The binder, an antibody Fv, covers an exposed loop and the neighbouring helices of phosphoribosyl-ATP pyrophosphatase from Spirochaetaceae. This surface mixes acidic, basic and aromatic side chains with accessible backbone.

Target sequence: MIERLYAVIEQRKKDMPEGSYTTHLFNSGMSKIKKKTGEEAIELLLAEDHDEIVSEASDLIYHMLVLLAAADIKPEEIFKELESRE

Starting binder: VH: QVQLVQSGAEVKKPGSSVKVSCKTSGGTYKNIAINWVRQAPGQGPEWMGRVILNSGTANYAQKFQGRITITADKSTSTAYMELSSLTSEDTAIYYCARIVTSPRSFGIFYWGQGTLVTVSS VL: QSVLTQPPSASGTPGQRVTISCSGSSSKISIDALNWYQHLPGTAPKLLMSSDNERPSGVPARFSGSKSGTSASLAISGLRSEDEADYYCASVDPITDVYVFGGGTKLTVL

A model of the two together, with the target as the first chain:
Amino acid sequence: MIERLYAVIEQRKKDMPEGSYTTHLFNSGMSKIKKKTGEEAIELLLAEDHDEIVSEASDLIYHMLVLLAAADIKPEEIFKELESRE
Amino acid sequence: QVQLVQSGAEVKKPGSSVKVSCKTSGGTYKNIAINWVRQAPGQGPEWMGRVILNSGTANYAQKFQGRITITADKSTSTAYMELSSLTSEDTAIYYCARIVTSPRSFGIFYWGQGTLVTVSS
Amino acid sequence: QSVLTQPPSASGTPGQRVTISCSGSSSKISIDALNWYQHLPGTAPKLLMSSDNERPSGVPARFSGSKSGTSASLAISGLRSEDEADYYCASVDPITDVYVFGGGTKLTVL
């Protein structure tokens, strides 16, 4: 799932379709993307019930992947790093 | 400067289909998407779907999946929305729209003039 | 499909603070990309608050937004008679690009 989500985000970085929120984030730049990622992390820390936690974690993952795409970092690099720490 | 011009009003019988056109011009954005939104009397707007003109890729609101087809002719900058199996509940004004994507103005809509579709026996 | 729920009406007197809520019906709806619109009859809806809780140029500072979890709120302080309008929230799912509108709130200034 993460890899499919990243592929969607990467395609939007390439195509920049009108009306897409992902396009809006890439147009806004790395500083905004980092700010939104931080906001979602705080929202996750504040989430109390099961559905809120799932929702805020999902929002955080999406923004982290946008951040990675903006930095030209593939999720495979993260997986390899984690595997190296086994 | 963005403009959207739609085809004229339609009167339809239950069970039939309607196809509304929307031609866009103006603006500087390259990868244009045309959205379709309807508003029935006394109700809020309903987003129905959109098409990306360059690729013809469309996506639809789940409510309309199976009844709606949105297509594009990029050579004329025109989108078409077809809704089938019409009922009286589909009576509404149908709008096409473009949604501003720039950093400071994301979410501003440029609307077409609307197309009244009336479904009656 | 996802639903954004708003109270159908709200009211206040001049000078008061009013809030209008907008809530998602499921975890499938993201409110990160949620905007607020003011709609006056005979005009196009006006963007009032962006998804970043920013006011576009020309929107008075007495309008403010907040969001938490699957909920968002629009607050109007120092209520004025010109604020009488319909108010809509709308969101876009960043993954699917599906847009959803709330049903609208008719604000009456008494």

All structures and outcomes here are model predictions, untested by experiment. Numbering runs sequentially along each chain rather than following an antibody scheme. Binder residues are marked VH or VL; unmarked residues belong to the target. Each trial mutates the incumbent, the best design so far.

## Trial 1

Does VH I99M with VL D32S strengthen the binder's hold on the target?

Result: Yes, predicted binding strengthens, and this design becomes the incumbent.

In CDR-L1, VL Asp32 sits near the like charges of Glu40 and Asp59; neutral serine instead hydrogen-bonds to Lys36 through its backbone. In CDR-H3, methionine rests against Gly19 as isoleucine did. That loop gains contacts with His24, while CDR-L3 loses hydrogen bonds to Thr22 and Gly19. Neither mutation can be credited alone.

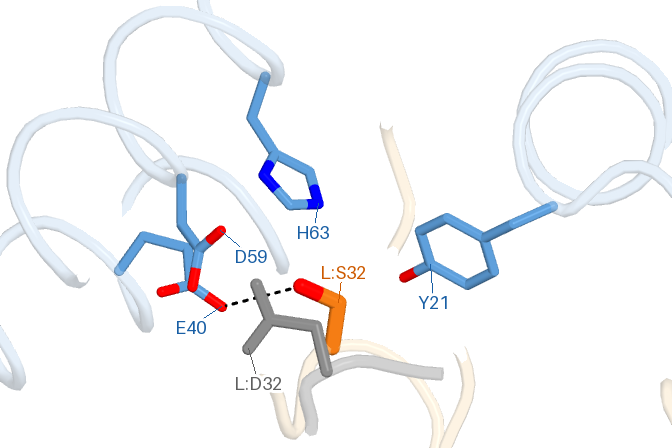
VL D32S with target Tyr21, Glu40, Asp59 and His63, showing the old side chain in gray, the new in orange and target residues in blue. Throughout, dashed lines are the polar contacts of just the one model drawn; some don't hold up in repeat predictions, and the text doesn't count them.

## Trial 2

Could you tell me whether VH R98Q, P103L and S105R improve affinity?

Result: No, predicted affinity drops, and the incumbent stays.

All lie in CDR-H3. Glutamine reduces the salt bridge between VH Arg98 and Glu18 to a hydrogen bond, and leucine loses proline's packing against Asn27. VH 105 only grazes His24 either way. Losing the charge pair is a plausible cost, though it is not isolated.

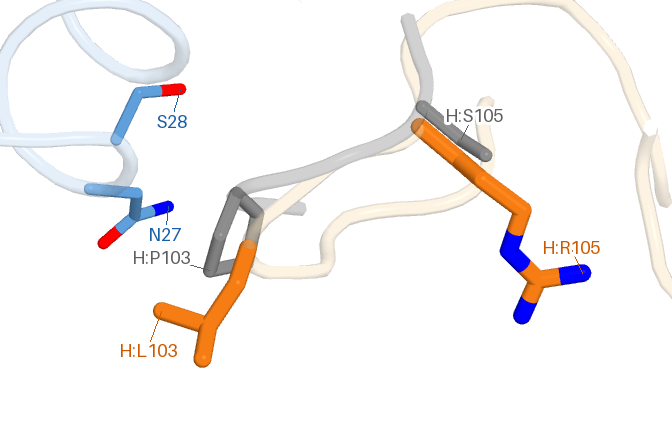
VH P103L and S105R with target Asn27 and Ser28.

## Trial 3

Following VH N31F with VL I29Y and D97Y, how does the binder compare with the incumbent?

Result: It is predicted to bind far worse and is discarded.

In CDR-L3, VL Asp97 forms a salt bridge with Arg12 and hydrogen bonds to Ser20 and the Tyr21 backbone. Tyrosine trades these for packing and a bond to the Glu18 backbone. In CDR-H1, phenylalanine cannot reproduce VH Asn31's hydrogen bond to the Asp15 backbone. VL Tyr29 finds no stable contact. Aromatic bulk seems a poor substitute for these polar interactions.

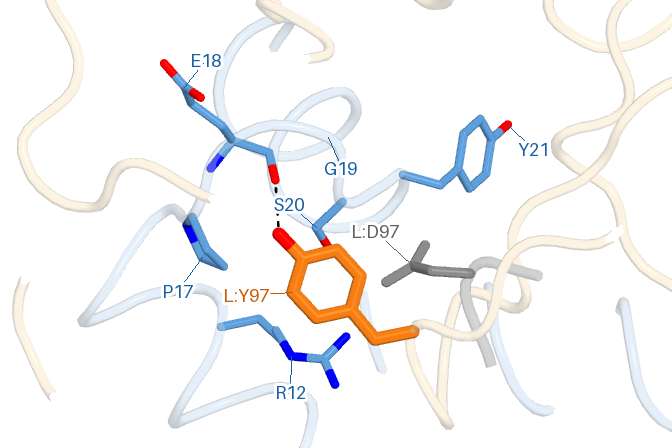
VL D97Y with target Arg12 and Pro17 through Tyr21.

## Trial 4

How would you characterise the impact of VH S102R with VL S26D and S32E on the bound state?

Result: Its computed stability is essentially unaltered, so the incumbent stands.

VH 102 bonds to His24 through its backbone, which arginine preserves, and VL 26 has no lasting contact. VL Glu32 loses the Lys36 bond and returns negative charge beside Glu40 and Asp59. The absence of a penalty cautions against explaining trial 1 by charge relief alone.

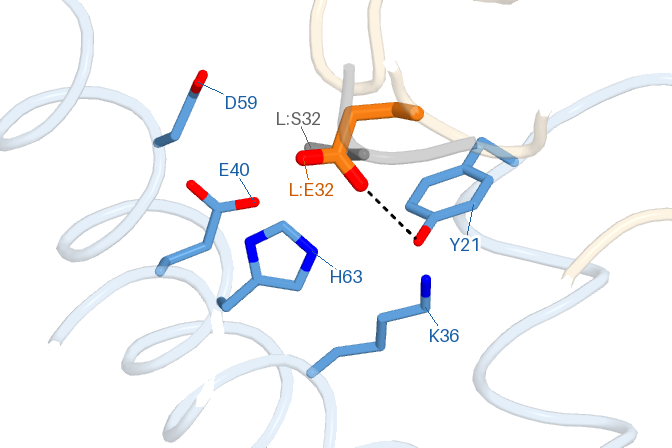
VL S32E with target Tyr21, Lys36, Glu40, Asp59 and His63.

## Trial 5

Do VH I32N, A33K and R98N tighten the binder's grip?

Result: No, predicted binding is far weaker, and all are dropped.

The original residues gather around Glu18: VH Ile32 brushes it, VH Ala33 packs against it and offers a backbone hydrogen bond, and VH Arg98 pairs with its charge. The mutant cannot be placed reliably, so its contacts are unknown. Lysine may crowd the site while asparagine removes the salt bridge.

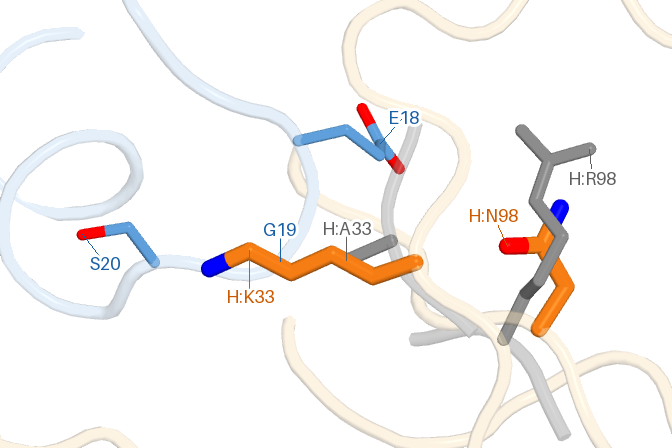
VH A33K and R98N with target Glu18, Gly19 and Ser20.

## Trial 6

Would you say that VH A33L and S102T with VL D97P improve affinity?

Result: No, predicted affinity falls steeply, and the incumbent remains.

Again there is no trustworthy bound structure. Leucine adds bulk beside Glu18, and proline lacks the carboxylate that VL Asp97 presents to Arg12. Either could be responsible. Threonine seems a less likely cause, since VH 102 contacts His24 through its backbone.

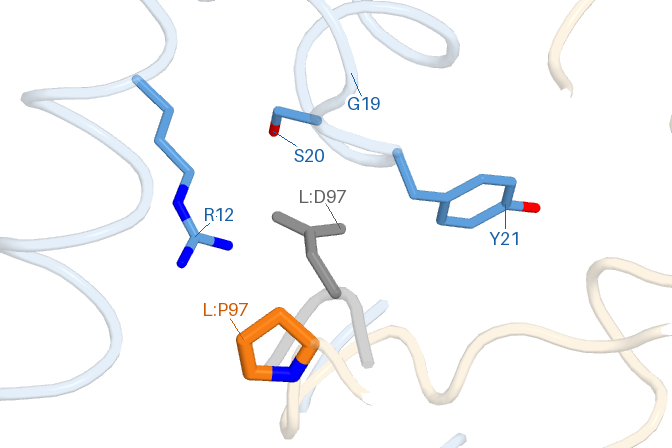
VL D97P with target Arg12, Gly19, Ser20 and Tyr21.

## Trial 7

With VL L34V and D93N, how does binding compare with the incumbent's?

Result: It is predicted to be comparable, and neither mutation is kept.

Although they lie in CDR-L1 and CDR-L3, neither position consistently touches the target before or after. Elsewhere, VL Ile95 loses packing on Tyr62 and VL Lys67 no longer sits near the like-charged Lys36, with no evident net effect.

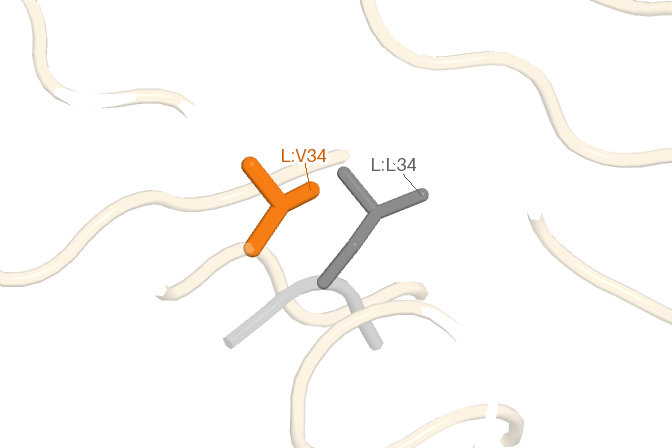
VL L34V, with no target residue near enough to draw.

## Trial 8

What do VH P103S and S105L with VL P94K do to the bound state?

Result: It is predicted to be stabilised, and this design becomes the incumbent.

In CDR-L3, VL Lys94 retains proline's backbone bond to Arg12 and packing against Tyr21 and Tyr62. It adds a salt bridge to Glu40, plus packing and a hydrogen bond with His63. Lysine suits such a site, with a hydrocarbon stem for the rings and a charged tip for the acid. The VH mutations leave their contacts unchanged, making lysine the likeliest contributor, though it is not tested alone.

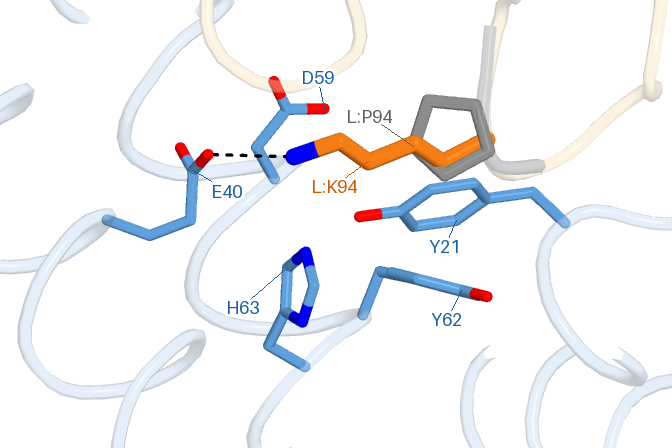
VL P94K with target Tyr21, Glu40, Asp59, Tyr62 and His63.

## Trial 9

Does VH S103G with VL S51E strengthen binding?

Result: No, predicted binding stays roughly level, and the incumbent holds.

In CDR-L2, VL Ser51 hardly reaches His24, whereas glutamate hydrogen-bonds to it and Tyr21 and forms salt bridges with Lys32 and Lys36. Meanwhile, glycine gives up packing on Asn27, and VH Thr101 loses contacts with Gly19, Thr23 and His24. Gains and losses may cancel.

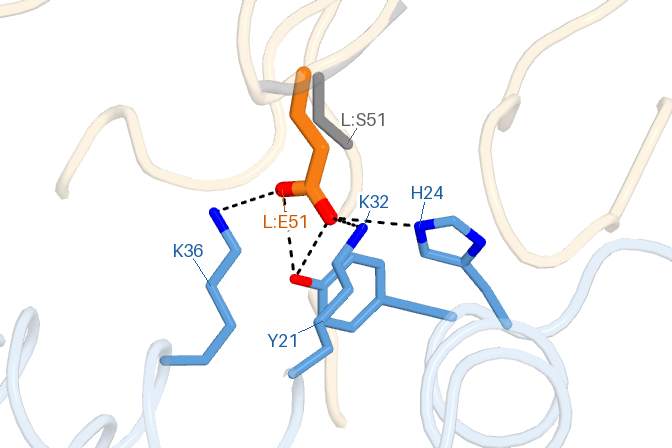
VL S51E with target Tyr21, His24, Lys32 and Lys36.

## Trial 10

Can you tell whether VH I32V and S102D improve affinity?

Result: No, computed affinity is steady, so neither is adopted.

Valine skims Glu18 just as isoleucine does, and aspartate keeps the backbone bond to His24. VH 102 has now tolerated both charges, suggesting its side chain matters little.

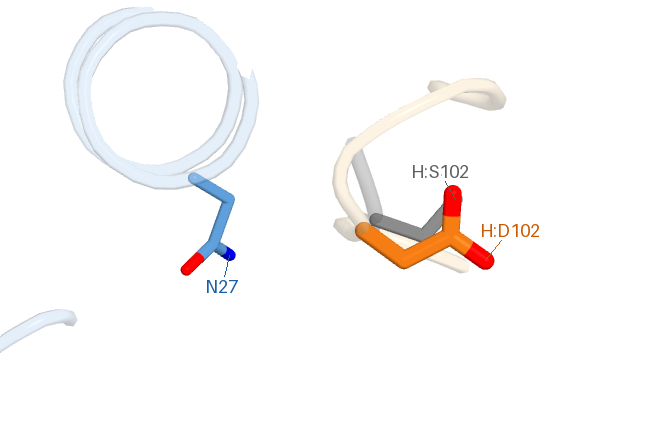
VH S102D with target Asn27.

## Trial 11

After VH I32V and S102D together with VL V92T, how does the binder compare?

Result: It is expected to bind comparably, leaving the incumbent in place.

The VH pair behaves as before. In CDR-L3, threonine has nearly valine's shape and still lies against Tyr21, so fit may matter more here than hydrophobicity.

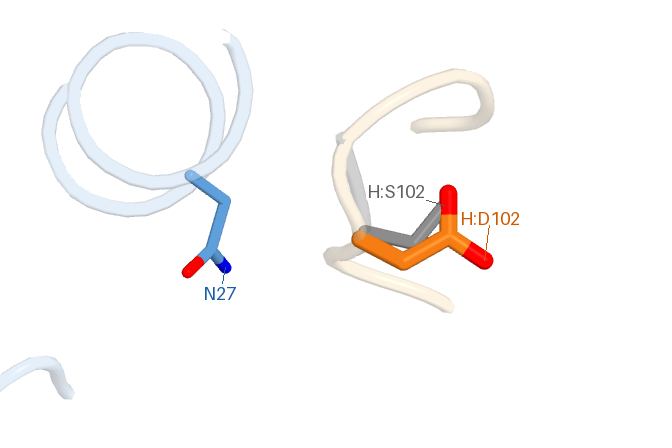
VH S102D with target Asn27.

## Trial 12

How do VH N31V and S103H affect the bound state?

Result: It is predicted to be destabilised, and both are rejected.

Valine, like phenylalanine earlier, packs against Asp15 and Pro17 but loses asparagine's bond to the Asp15 backbone. Histidine keeps the backbone bond to Ser28 but loses packing on Asn27. Nearby, VH Tyr29 and Thr101 shed contacts, while VH Met99 gains a backbone bond to Gly19. Lost polarity at VH 31 or added bulk at VH 103 could explain the decline.

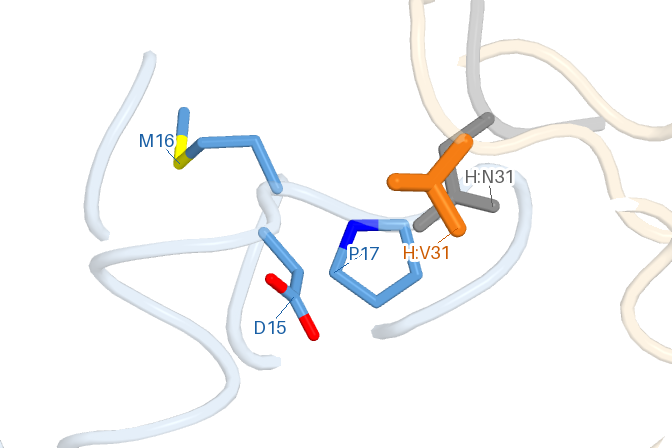
VH N31V with target Asp15, Met16 and Pro17.

## Trial 13

Do VH T57A and S102D give a firmer hold?

Result: No, modelled binding barely moves, and the incumbent stays.

VH 57, in CDR-H2, makes no persistent contact as threonine or alanine, and VH Asp102 again preserves the backbone bond to His24.

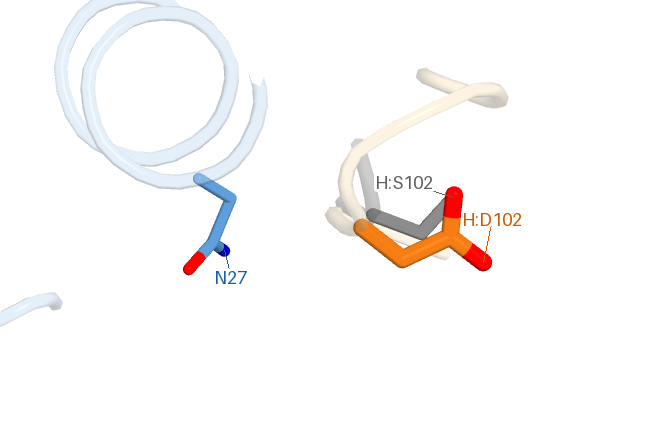
VH S102D with target Asn27.

## Trial 14

Would you expect VH Y29S and I32V to improve affinity?

Result: No, predicted affinity holds steady, and neither is carried forward.

In CDR-H1, serine loses tyrosine's hydrogen bond to the Met16 backbone but still touches Glu18, while VH 32 remains marginal. That bond appears dispensable.

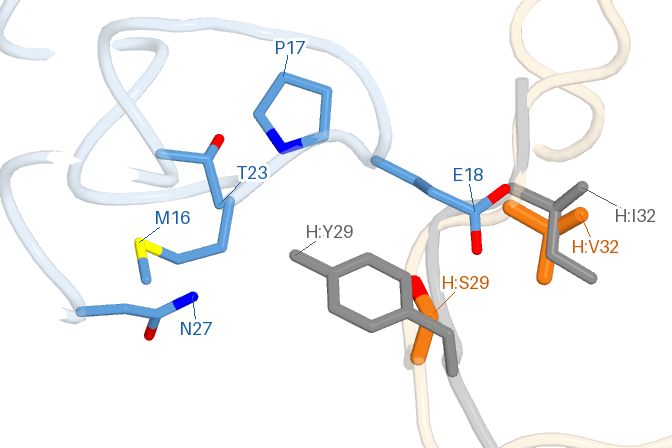
VH Y29S and I32V with target Met16, Pro17, Glu18, Thr23 and Asn27.

## Trial 15

Following VH Y29S and VL I29V, how does the binder compare with the incumbent?

Result: Predicted binding is comparable, so the incumbent is retained.

The Met16 bond disappears again, along with VH Ser103's packing on Asn27, at no apparent cost. VL 29 has no stable contact with either side chain.

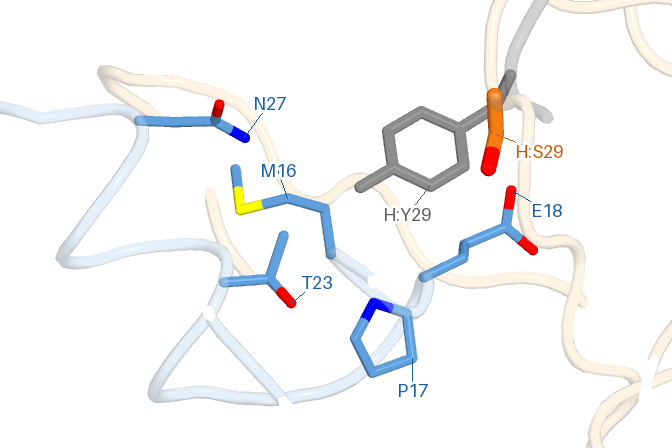
VH Y29S with target Met16, Pro17, Glu18, Thr23 and Asn27.

## What this target wants

The best design comes from trial 8 and carries VH I99M, P103S and S105L with VL D32S and P94K. It is predicted to bind far better than the start, with a confidently modelled interface.

Final binder: VH: QVQLVQSGAEVKKPGSSVKVSCKTSGGTYKNIAINWVRQAPGQGPEWMGRVILNSGTANYAQKFQGRITITADKSTSTAYMELSSLTSEDTAIYYCARMVTSSRLFGIFYWGQGTLVTVSS VL: QSVLTQPPSASGTPGQRVTISCSGSSSKISISALNWYQHLPGTAPKLLMSSDNERPSGVPARFSGSKSGTSASLAISGLRSEDEADYYCASVDKITDVYVFGGGTKLTVL

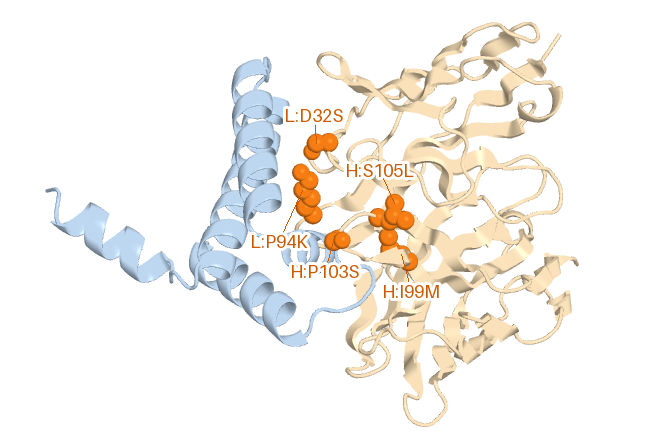
The final complex, with the target pale blue, the binder pale orange and side chains that differ from the start as orange spheres.

The predictions favor a polar grip on the target's loop: small VH Ala33 and positive VH Arg98 at Glu18, hydrogen-bonding VH Asn31 at the Asp15 backbone, and acidic VL Asp97 at Arg12 and Ser20. They also favor a long, positive side chain at VL 94, passing Tyr21 and Tyr62 to reach Glu40. VH Thr101 and Phe106 and VL Asp52 and Ile95 supply further contacts but are never varied.

Avoid enlarging VH 33 or 103, making VH 31 hydrophobic, or removing the charge at VH 98 or VL 97. Each accompanies weaker predicted binding, though always alongside other mutations. VH 29, 57 and 102 tolerate the substitutions seen in otherwise neutral trials, and extra salt bridges need not help when contacts are lost elsewhere.